# Fitting a minibinder to a helix-turn-helix protein

The surface our binder covers is mostly helical: a strip of leucine, methionine and phenylalanine side chains, bordered by a histidine and several charged residues. It belongs to a DNA binding HTH domain-containing protein, or possibly to just one domain of it.

Target sequence: MKVQLENLVLHMYKTGIGYSEAVREFEKGFILTVLQGQKGNQVRAAQDLGMHRNTLRRMIHCLQIDIQPIRAVARRRPPQHALLDSPKKTERAL

Starting binder, 88 residues: SNLSPEEEREAREAAERRAIFRSSVEFLAAWIMAEKRGEDVPAVLRAKIREGEALVASIKSPKLRESAKEMVRLRREFVAAYIKEQAQ

The two are predicted to dock like this:
Amino acid sequence: MKVQLENLVLHMYKTGIGYSEAVREFEKGFILTVLQGQKGNQVRAAQDLGMHRNTLRRMIHCLQIDIQPIRAVARRRPPQHALLDSPKKTERAL
Amino acid sequence: SNLSPEEEREAREAAERRAIFRSSVEFLAAWIMAEKRGEDVPAVLRAKIREGEALVASIKSPKLRESAKEMVRLRREFVAAYIKEQAQ
Repeated sequence: MKVQLENLVLHMYKTGIGYSEAVREFEKGFILTVLQGQKGNQVRAAQDLGMHRNTLRRMIHCLQIDIQPIRAVARRRPPQHALLDSPKKTERAL
Repeated sequence: SNLSPEEEREAREAAERRAIFRSSVEFLAAWIMAEKRGEDVPAVLRAKIREGEALVASIKSPKLRESAKEMVRLRREFVAAYIKEQAQ
């Protein structure tokens, strides 16, 4: 996978985005993904990111990350009868 | 808007470049977090590939759309290599 990772990173560089813009987009995308994975729980997201919760809160504000859609999705009741560990139909359909 | 048509195109293209870049950040972040949590990494990453396909469809600039298609192709290669290495 080292070659495939290097190819992805090279492609990111080739998008032509400026360095300051790239740093900002990296911070935004990474933090958003971790917040989504923690269903908007900022304390747990900060632990995943290896930063203090106050630092994360400041970054969410500065990067203008809207956490309301993340919390709205997380409030949906999970299906209690669904076999979440079951193979998805996508595997069979492909 | 007070922007000229050329300025509007340039602003759209800049936003499209940022979206392509951020989409790749989100893919790599999803991989790292799925690994740490012991999740189904191929399933998580295939969902991110589908999001990338939707991004391709939304891009107006022909050059940037081709770049986004390349991004999706590289992600598929990454997932294929991941699966191959896990089987060894």

Binder helix 1 runs along much of this surface, from target L5 and M12 past F26 and F30 to D48. Binder helix 3 lies against the target's first residues, from M1 to H11.

All structures and mutation effects here are inferred from computer predictions, not measured. Every mutation is in the binder, and each mutant is made from and compared with the best design so far, the incumbent.

## The rim and the middle of helix 1

What does R37K/E85Q do to the starting design?

Prediction: The pair is neutral, and the starting design remains the incumbent. On helix 1, lysine keeps the salt bridge that arginine makes with target D48, though it gives up the contact with target G37. On helix 3, glutamine loses the glutamate's hydrogen bond to the backbone of target M1 and only grazes that residue. Neither lost contact seems essential.

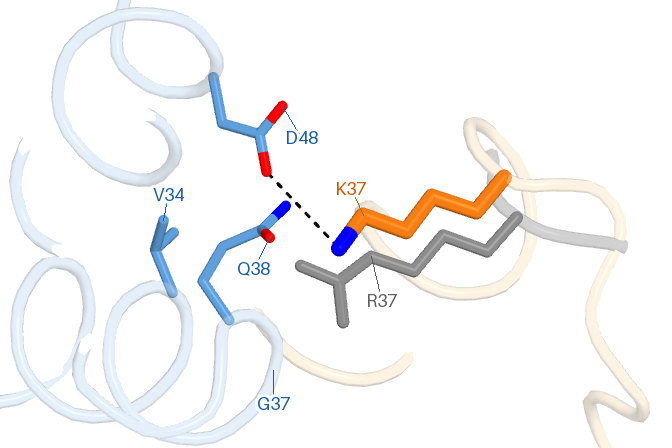
R37K near target G37, Q38 and D48, with the old side chain in gray, the new one in orange and target residues in blue. Only one of the repeated predictions is pictured each time, with dashes for its possible hydrogen bonds; the text follows the consensus of the predictions, so the two can differ.

How does A29V fare in the middle of helix 1?

Prediction: It scores level with the incumbent and is not kept. Valine rests against target F30 and T33, as alanine does. Elsewhere, binder R17 reaches target I17, while binder V25 loses target F30 and binder R37 loses target G37. The site apparently accepts a small branched side chain without rewarding it.

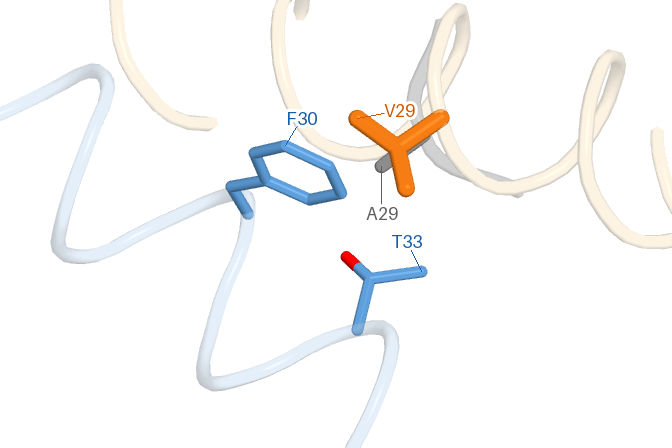
A29V beside target F30 and T33.

What about F21H/A29P, both on helix 1?

Prediction: This mutant is a far poorer predicted binder. Binder F21 normally nestles among target M12, I17, A22, E25 and F26, and histidine trades all that for a hydrogen bond to the backbone of target T15. Proline still meets target F30 and T33 and adds F26, but it cannot donate the backbone hydrogen bond a helix needs. Either mutation could be responsible.

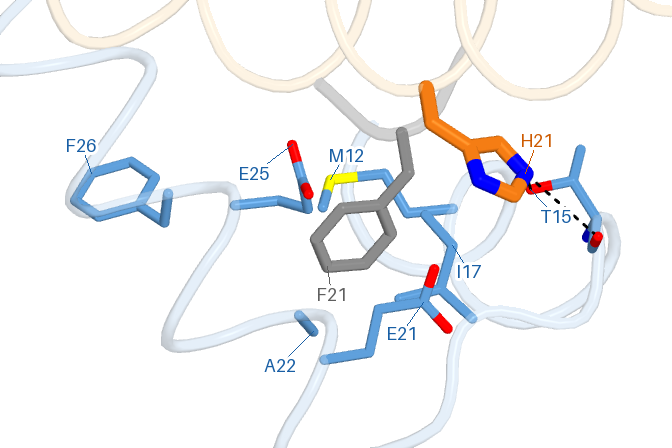
F21H among target M12, T15, I17, A22, E25 and F26.

And F21L on its own?

Prediction: It scores below the incumbent. Leucine preserves the contacts with target M12, I17, A22 and E25 but falls short of target F26. Being hydrophobic is apparently not enough here, and the larger, flat ring probably fills the hollow better. F21 stays.

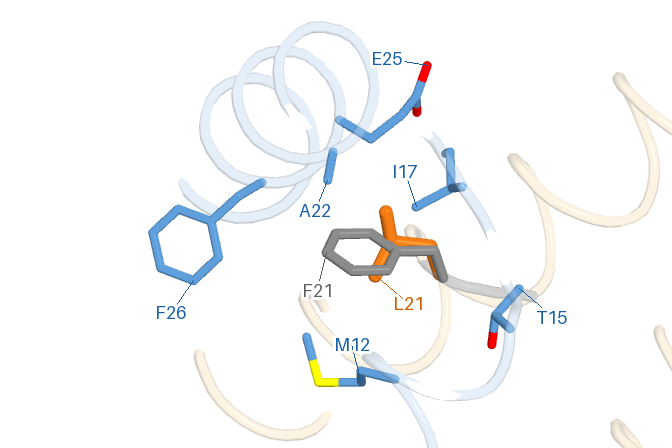
F21L with target M12, I17, A22, E25 and F26.

## Around the target's histidine and along the binder's helices

What happens with A14R/S24H, both on helix 1?

Prediction: The pair is beneficial, and this mutant becomes the incumbent. Serine 24 touches only target M12, whereas histidine keeps that contact and both leans against and hydrogen bonds to target H11. Binder R17 and I20 also settle against target T15. Position 14 goes from brushing target E21 to having no lasting partner, so H24 is the likelier contributor, although neither mutation is tested alone.

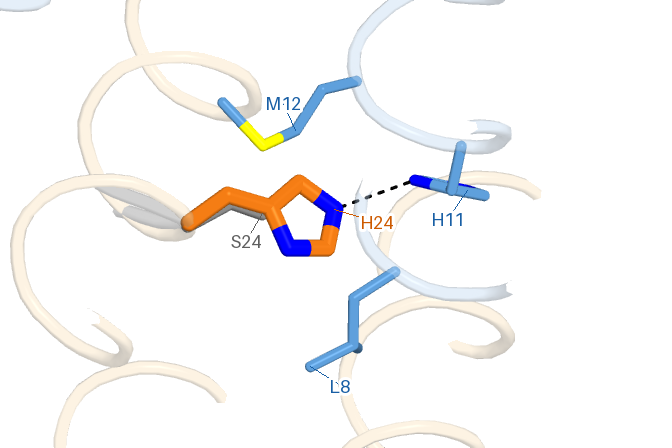
S24H next to target L8, H11 and M12.

How does R37N/Y82E compare with the new incumbent?

Prediction: It is expected to bind more weakly and is set aside. In the incumbent, binder R37 forms a salt bridge with target D48, hydrogen bonds to the backbone of target G37 and lies along target Q38. The short, uncharged asparagine manages only a glancing touch on Q38. On helix 3, glutamate 82 loses the tyrosine's contact with target M1. The missing salt bridge is a plausible cause, but the two effects cannot be separated.

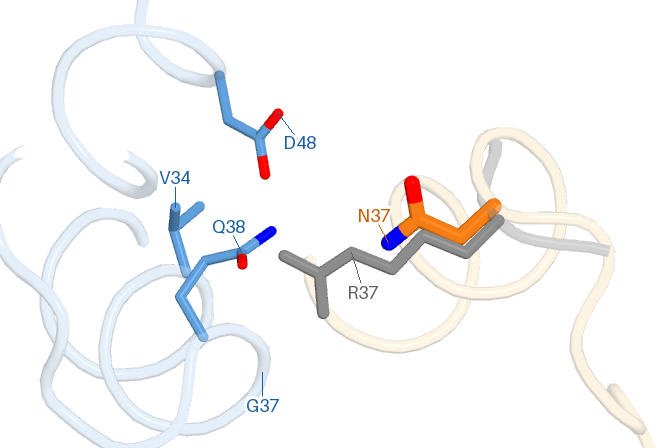
R37N near target G37, Q38 and D48.

What is the effect of F21R/R75P?

Prediction: It strongly destabilizes the complex. Arginine 21 looks well connected, keeping target M12, I17 and E25, hydrogen bonding to target T15 and forming salt bridges with target E21 and E25. However, it loses target A22 and puts a charge into a largely hydrophobic hollow. Proline 75 sits closer against target L8 than arginine does, but may distort helix 3. Whichever matters more, the new contacts do not compensate, and both mutations are dropped.

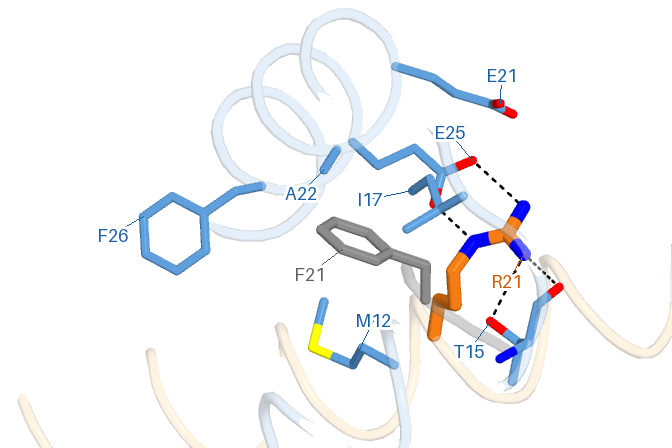
F21R with target M12, T15, I17, E21 and E25.

Does K63E, a charge reversal on helix 3, make a difference?

Prediction: It is neutral, so the incumbent stands. Neither lysine nor glutamate makes a persistent contact with the target, which probably explains why the sign of the charge matters so little.

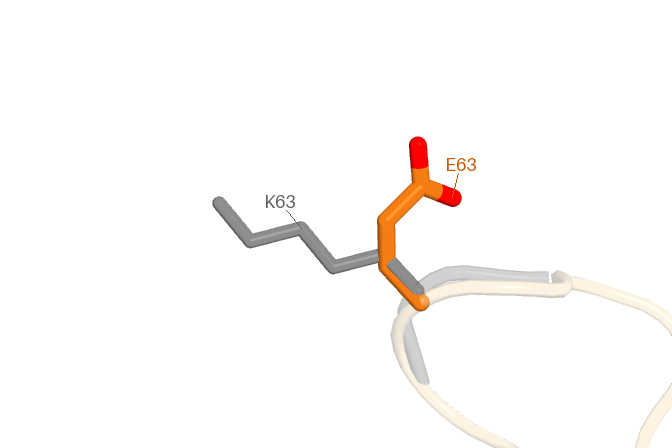
K63E, with no target residue close enough to be drawn.

Where does A29H land?

Prediction: It scores far below the incumbent. Histidine keeps target F30 and gains a hydrogen bond to the backbone of target G29, but loses the alanine's contact with target T33. Binder R22 and V25 both come away from target G29. Since valine is tolerated, the likely trouble is that this bulkier, polar ring crowds a spot where the helices run close together.

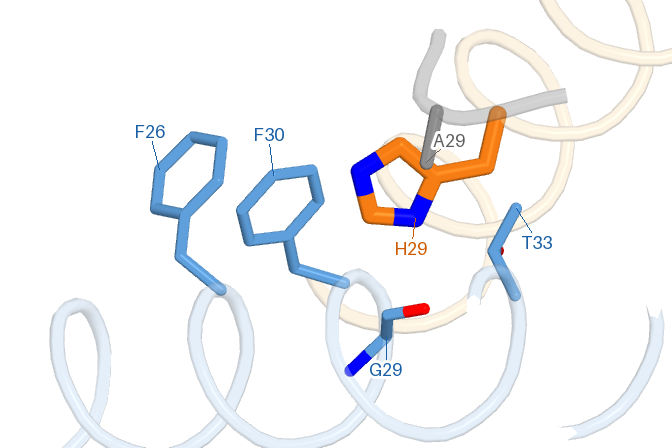
A29H facing target F26, G29, F30 and T33.

## The target's second helix and its N-terminal stretch

What comes of E26M/Y82E?

Prediction: This mutant is a better predicted binder and takes over as the incumbent. On helix 1, glutamate 26 touches only target G29, while methionine extends to target L32 as well, giving that leucine a nonpolar partner. Glutamate 82 this time retains the tyrosine's contact with target M1. Binder R18 adds a salt bridge to target E25, and binder L28 meets target L5. M26 is the more tempting explanation, but this mutant alone cannot assign credit.

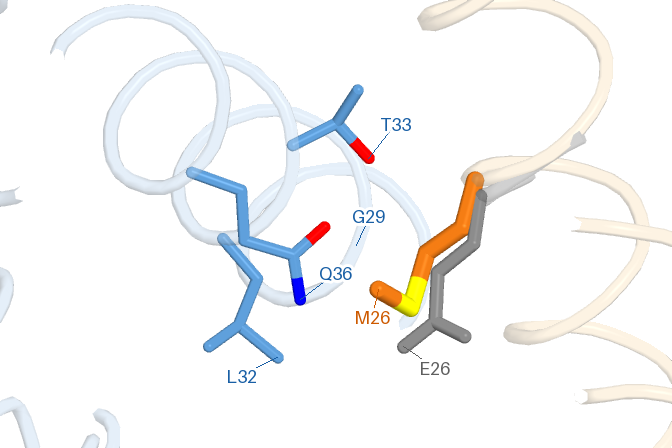
E26M beside target G29, L32, T33 and Q36.

How does A29G perform?

Prediction: It is deleterious. Without the alanine's methyl group, position 29 hardly reaches target F30 and T33, and glycine also tends to loosen a helix. Taken with the valine and histidine results, this suggests the position needs a side chain, but a small nonpolar one. A29 stays.

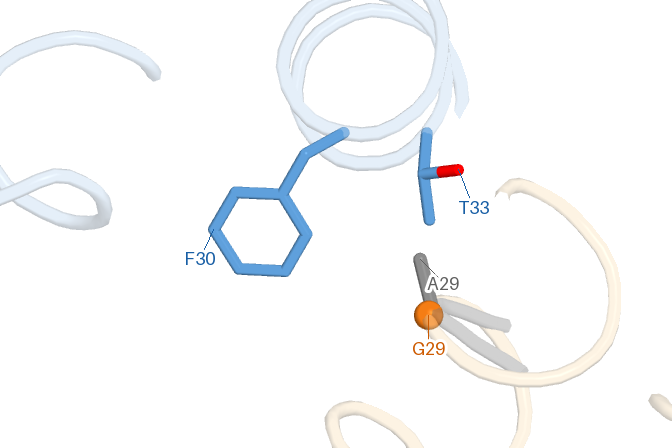
A29G opposite target F30 and T33.

What does K48D/L74T do?

Prediction: The mutant binds much more weakly in the model and is discarded. On helix 2, aspartate 48 loses the lysine's hydrogen bond to target Q36. On helix 3, threonine keeps the leucine's neighbors, target N7, L8 and H11, and adds a hydrogen bond to H11. Yet binder H24 and the backbone of binder S67 lose their own hydrogen bonds to that histidine. The disturbed network may be costly, though K48D could contribute too.

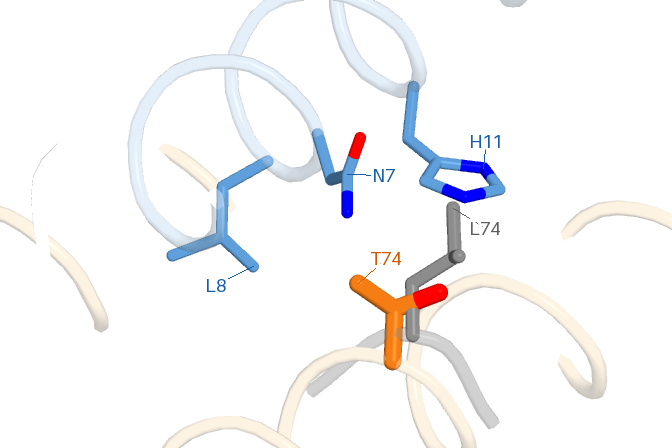
L74T against target N7, L8 and H11.

What about L28P/F78Y?

Prediction: It scores far below the incumbent, which stays. No reliable binding arrangement emerges, so there are no new contacts to interpret. In the incumbent, binder L28 touches target L5, and binder F78 sits among target M1, Q4, L5 and L8. Proline could disrupt helix 1, and tyrosine's hydroxyl could be awkward in that mostly nonpolar patch, but both explanations are conjecture.

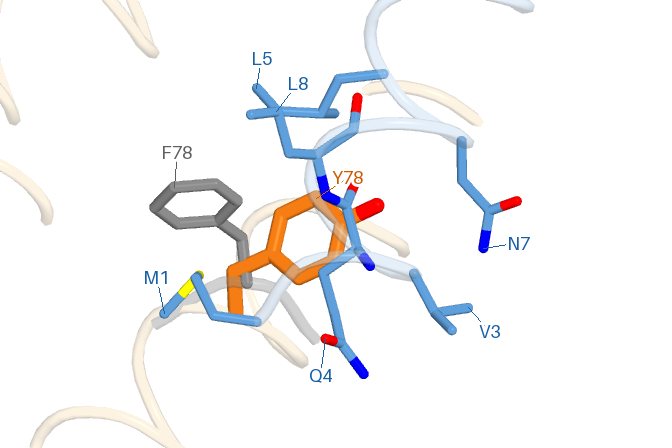
F78Y, laid onto the earlier design's pose, with target M1, Q4, L5 and L8.

How does L74Q/E85G, both on helix 3, turn out?

Prediction: The pair is strongly deleterious and is not kept. Glutamine 74 holds none of the leucine's contacts with target N7, L8 and H11, and glycine 85 lets go of target M1. Binder F21, H24 and V25 now touch target L8, suggesting a shifted pose, and H24 again loses its hydrogen bond to target H11. Both polar replacements for L74 appear in poor mutants, though each comes with a second mutation.

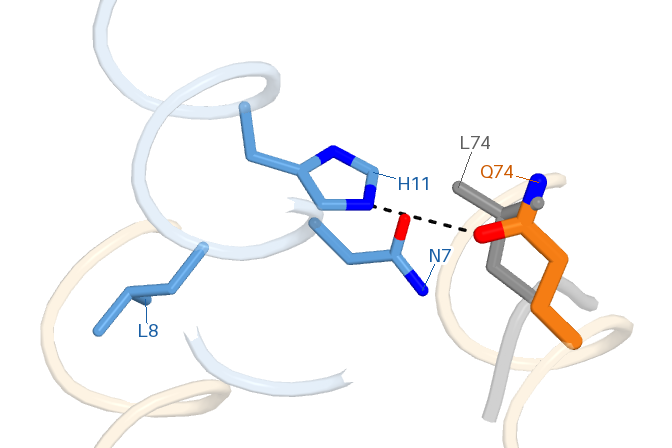
L74Q near target N7, L8 and H11.

## Helix 1 along target E25 to D48

What is the outcome of R22M?

Prediction: It destabilizes the complex, so R22 stays. Methionine lies against target E25, K28 and G29 just as arginine does, and it removes a positive charge close to K28. But the salt bridge from position 22 to target E25 disappears, as does the one from binder R18. Pairing with that glutamate seems to be worth more than relieving the repulsion.

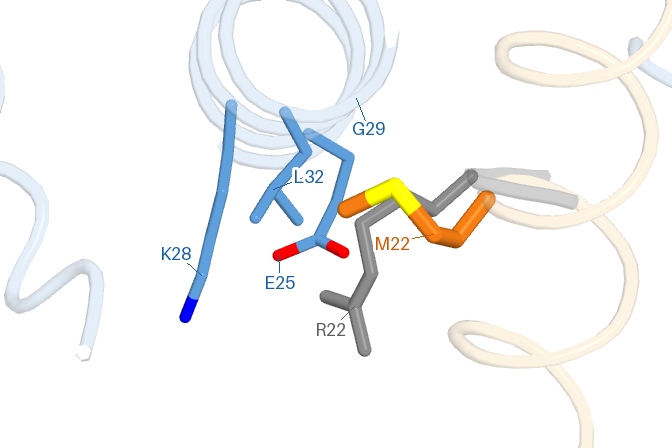
R22M alongside target E25, K28, G29 and L32.

How does M33F fare?

Prediction: The mutant is expected to bind more tightly, and it becomes the incumbent. Methionine touches target T33 and V34. Phenylalanine keeps V34, gives up T33 and reaches target F30 and D48. A broad, rigid ring beside the target's own phenylalanine plausibly covers this patch better, and here the gain belongs to a single mutation.

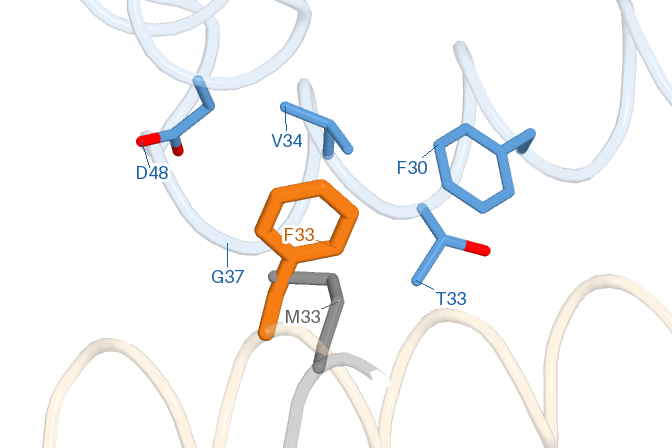
M33F with target F30, T33, V34, G37 and D48.

What happens with M26E, which restores the starting residue?

Prediction: It scores below the incumbent, so M26 is retained. Glutamate still touches target G29 but loses target L32, and binder L28 slips off target L5. Because binder E82 is unchanged, this comparison isolates position 26 and supports the idea that methionine helps in its own right, probably by covering L32.

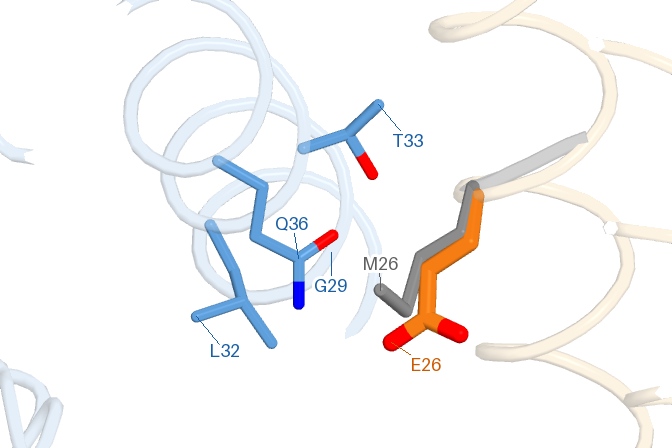
M26E beside target G29, L32, T33 and Q36.

## The whole interface

The best design carries A14R/S24H/E26M/M33F/Y82E. It is a far better predicted binder than the starting design, and its interface is modelled with confidence.

Final binder: SNLSPEEEREARERAERRAIFRSHVMFLAAWIFAEKRGEDVPAVLRAKIREGEALVASIKSPKLRESAKEMVRLRREFVAAEIKEQAQ

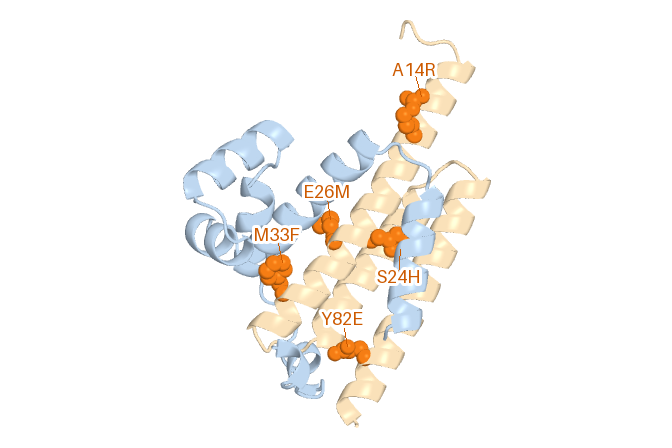
The final complex, with the target in pale blue, the binder in pale orange and the side chains that differ from the start as orange spheres.

So what does this target want? The predictions favor a hydrophobic face on binder helix 1, matched in size to each site: phenylalanine at 21 for the hollow by target M12, I17 and A22, methionine at 26 to reach target L32, and phenylalanine at 33 beside target F30 and V34. Between them, position 29 does best with alanine or valine.

Around that face, they favor polar residues with specific partners. Arginine at binder position 22 pairs with target E25, and arginine or lysine at 37 pairs with target D48. Histidine at 24 hydrogen bonds to target H11, though its benefit is seen only together with A14R. Binder L28, L74 and F78 cover the target's L5 and L8 patch and look worth keeping, on the weaker evidence of double mutants.

The predictions argue against a smaller or polar residue at binder position 21, glycine or a bulky polar ring at 29, glutamate at 26 and removing the charge at 22. Every mutant with a new proline in a helix also fares badly, albeit with another mutation alongside. Above all, they caution against giving up a snug hydrophobic fit for an extra hydrogen bond or salt bridge.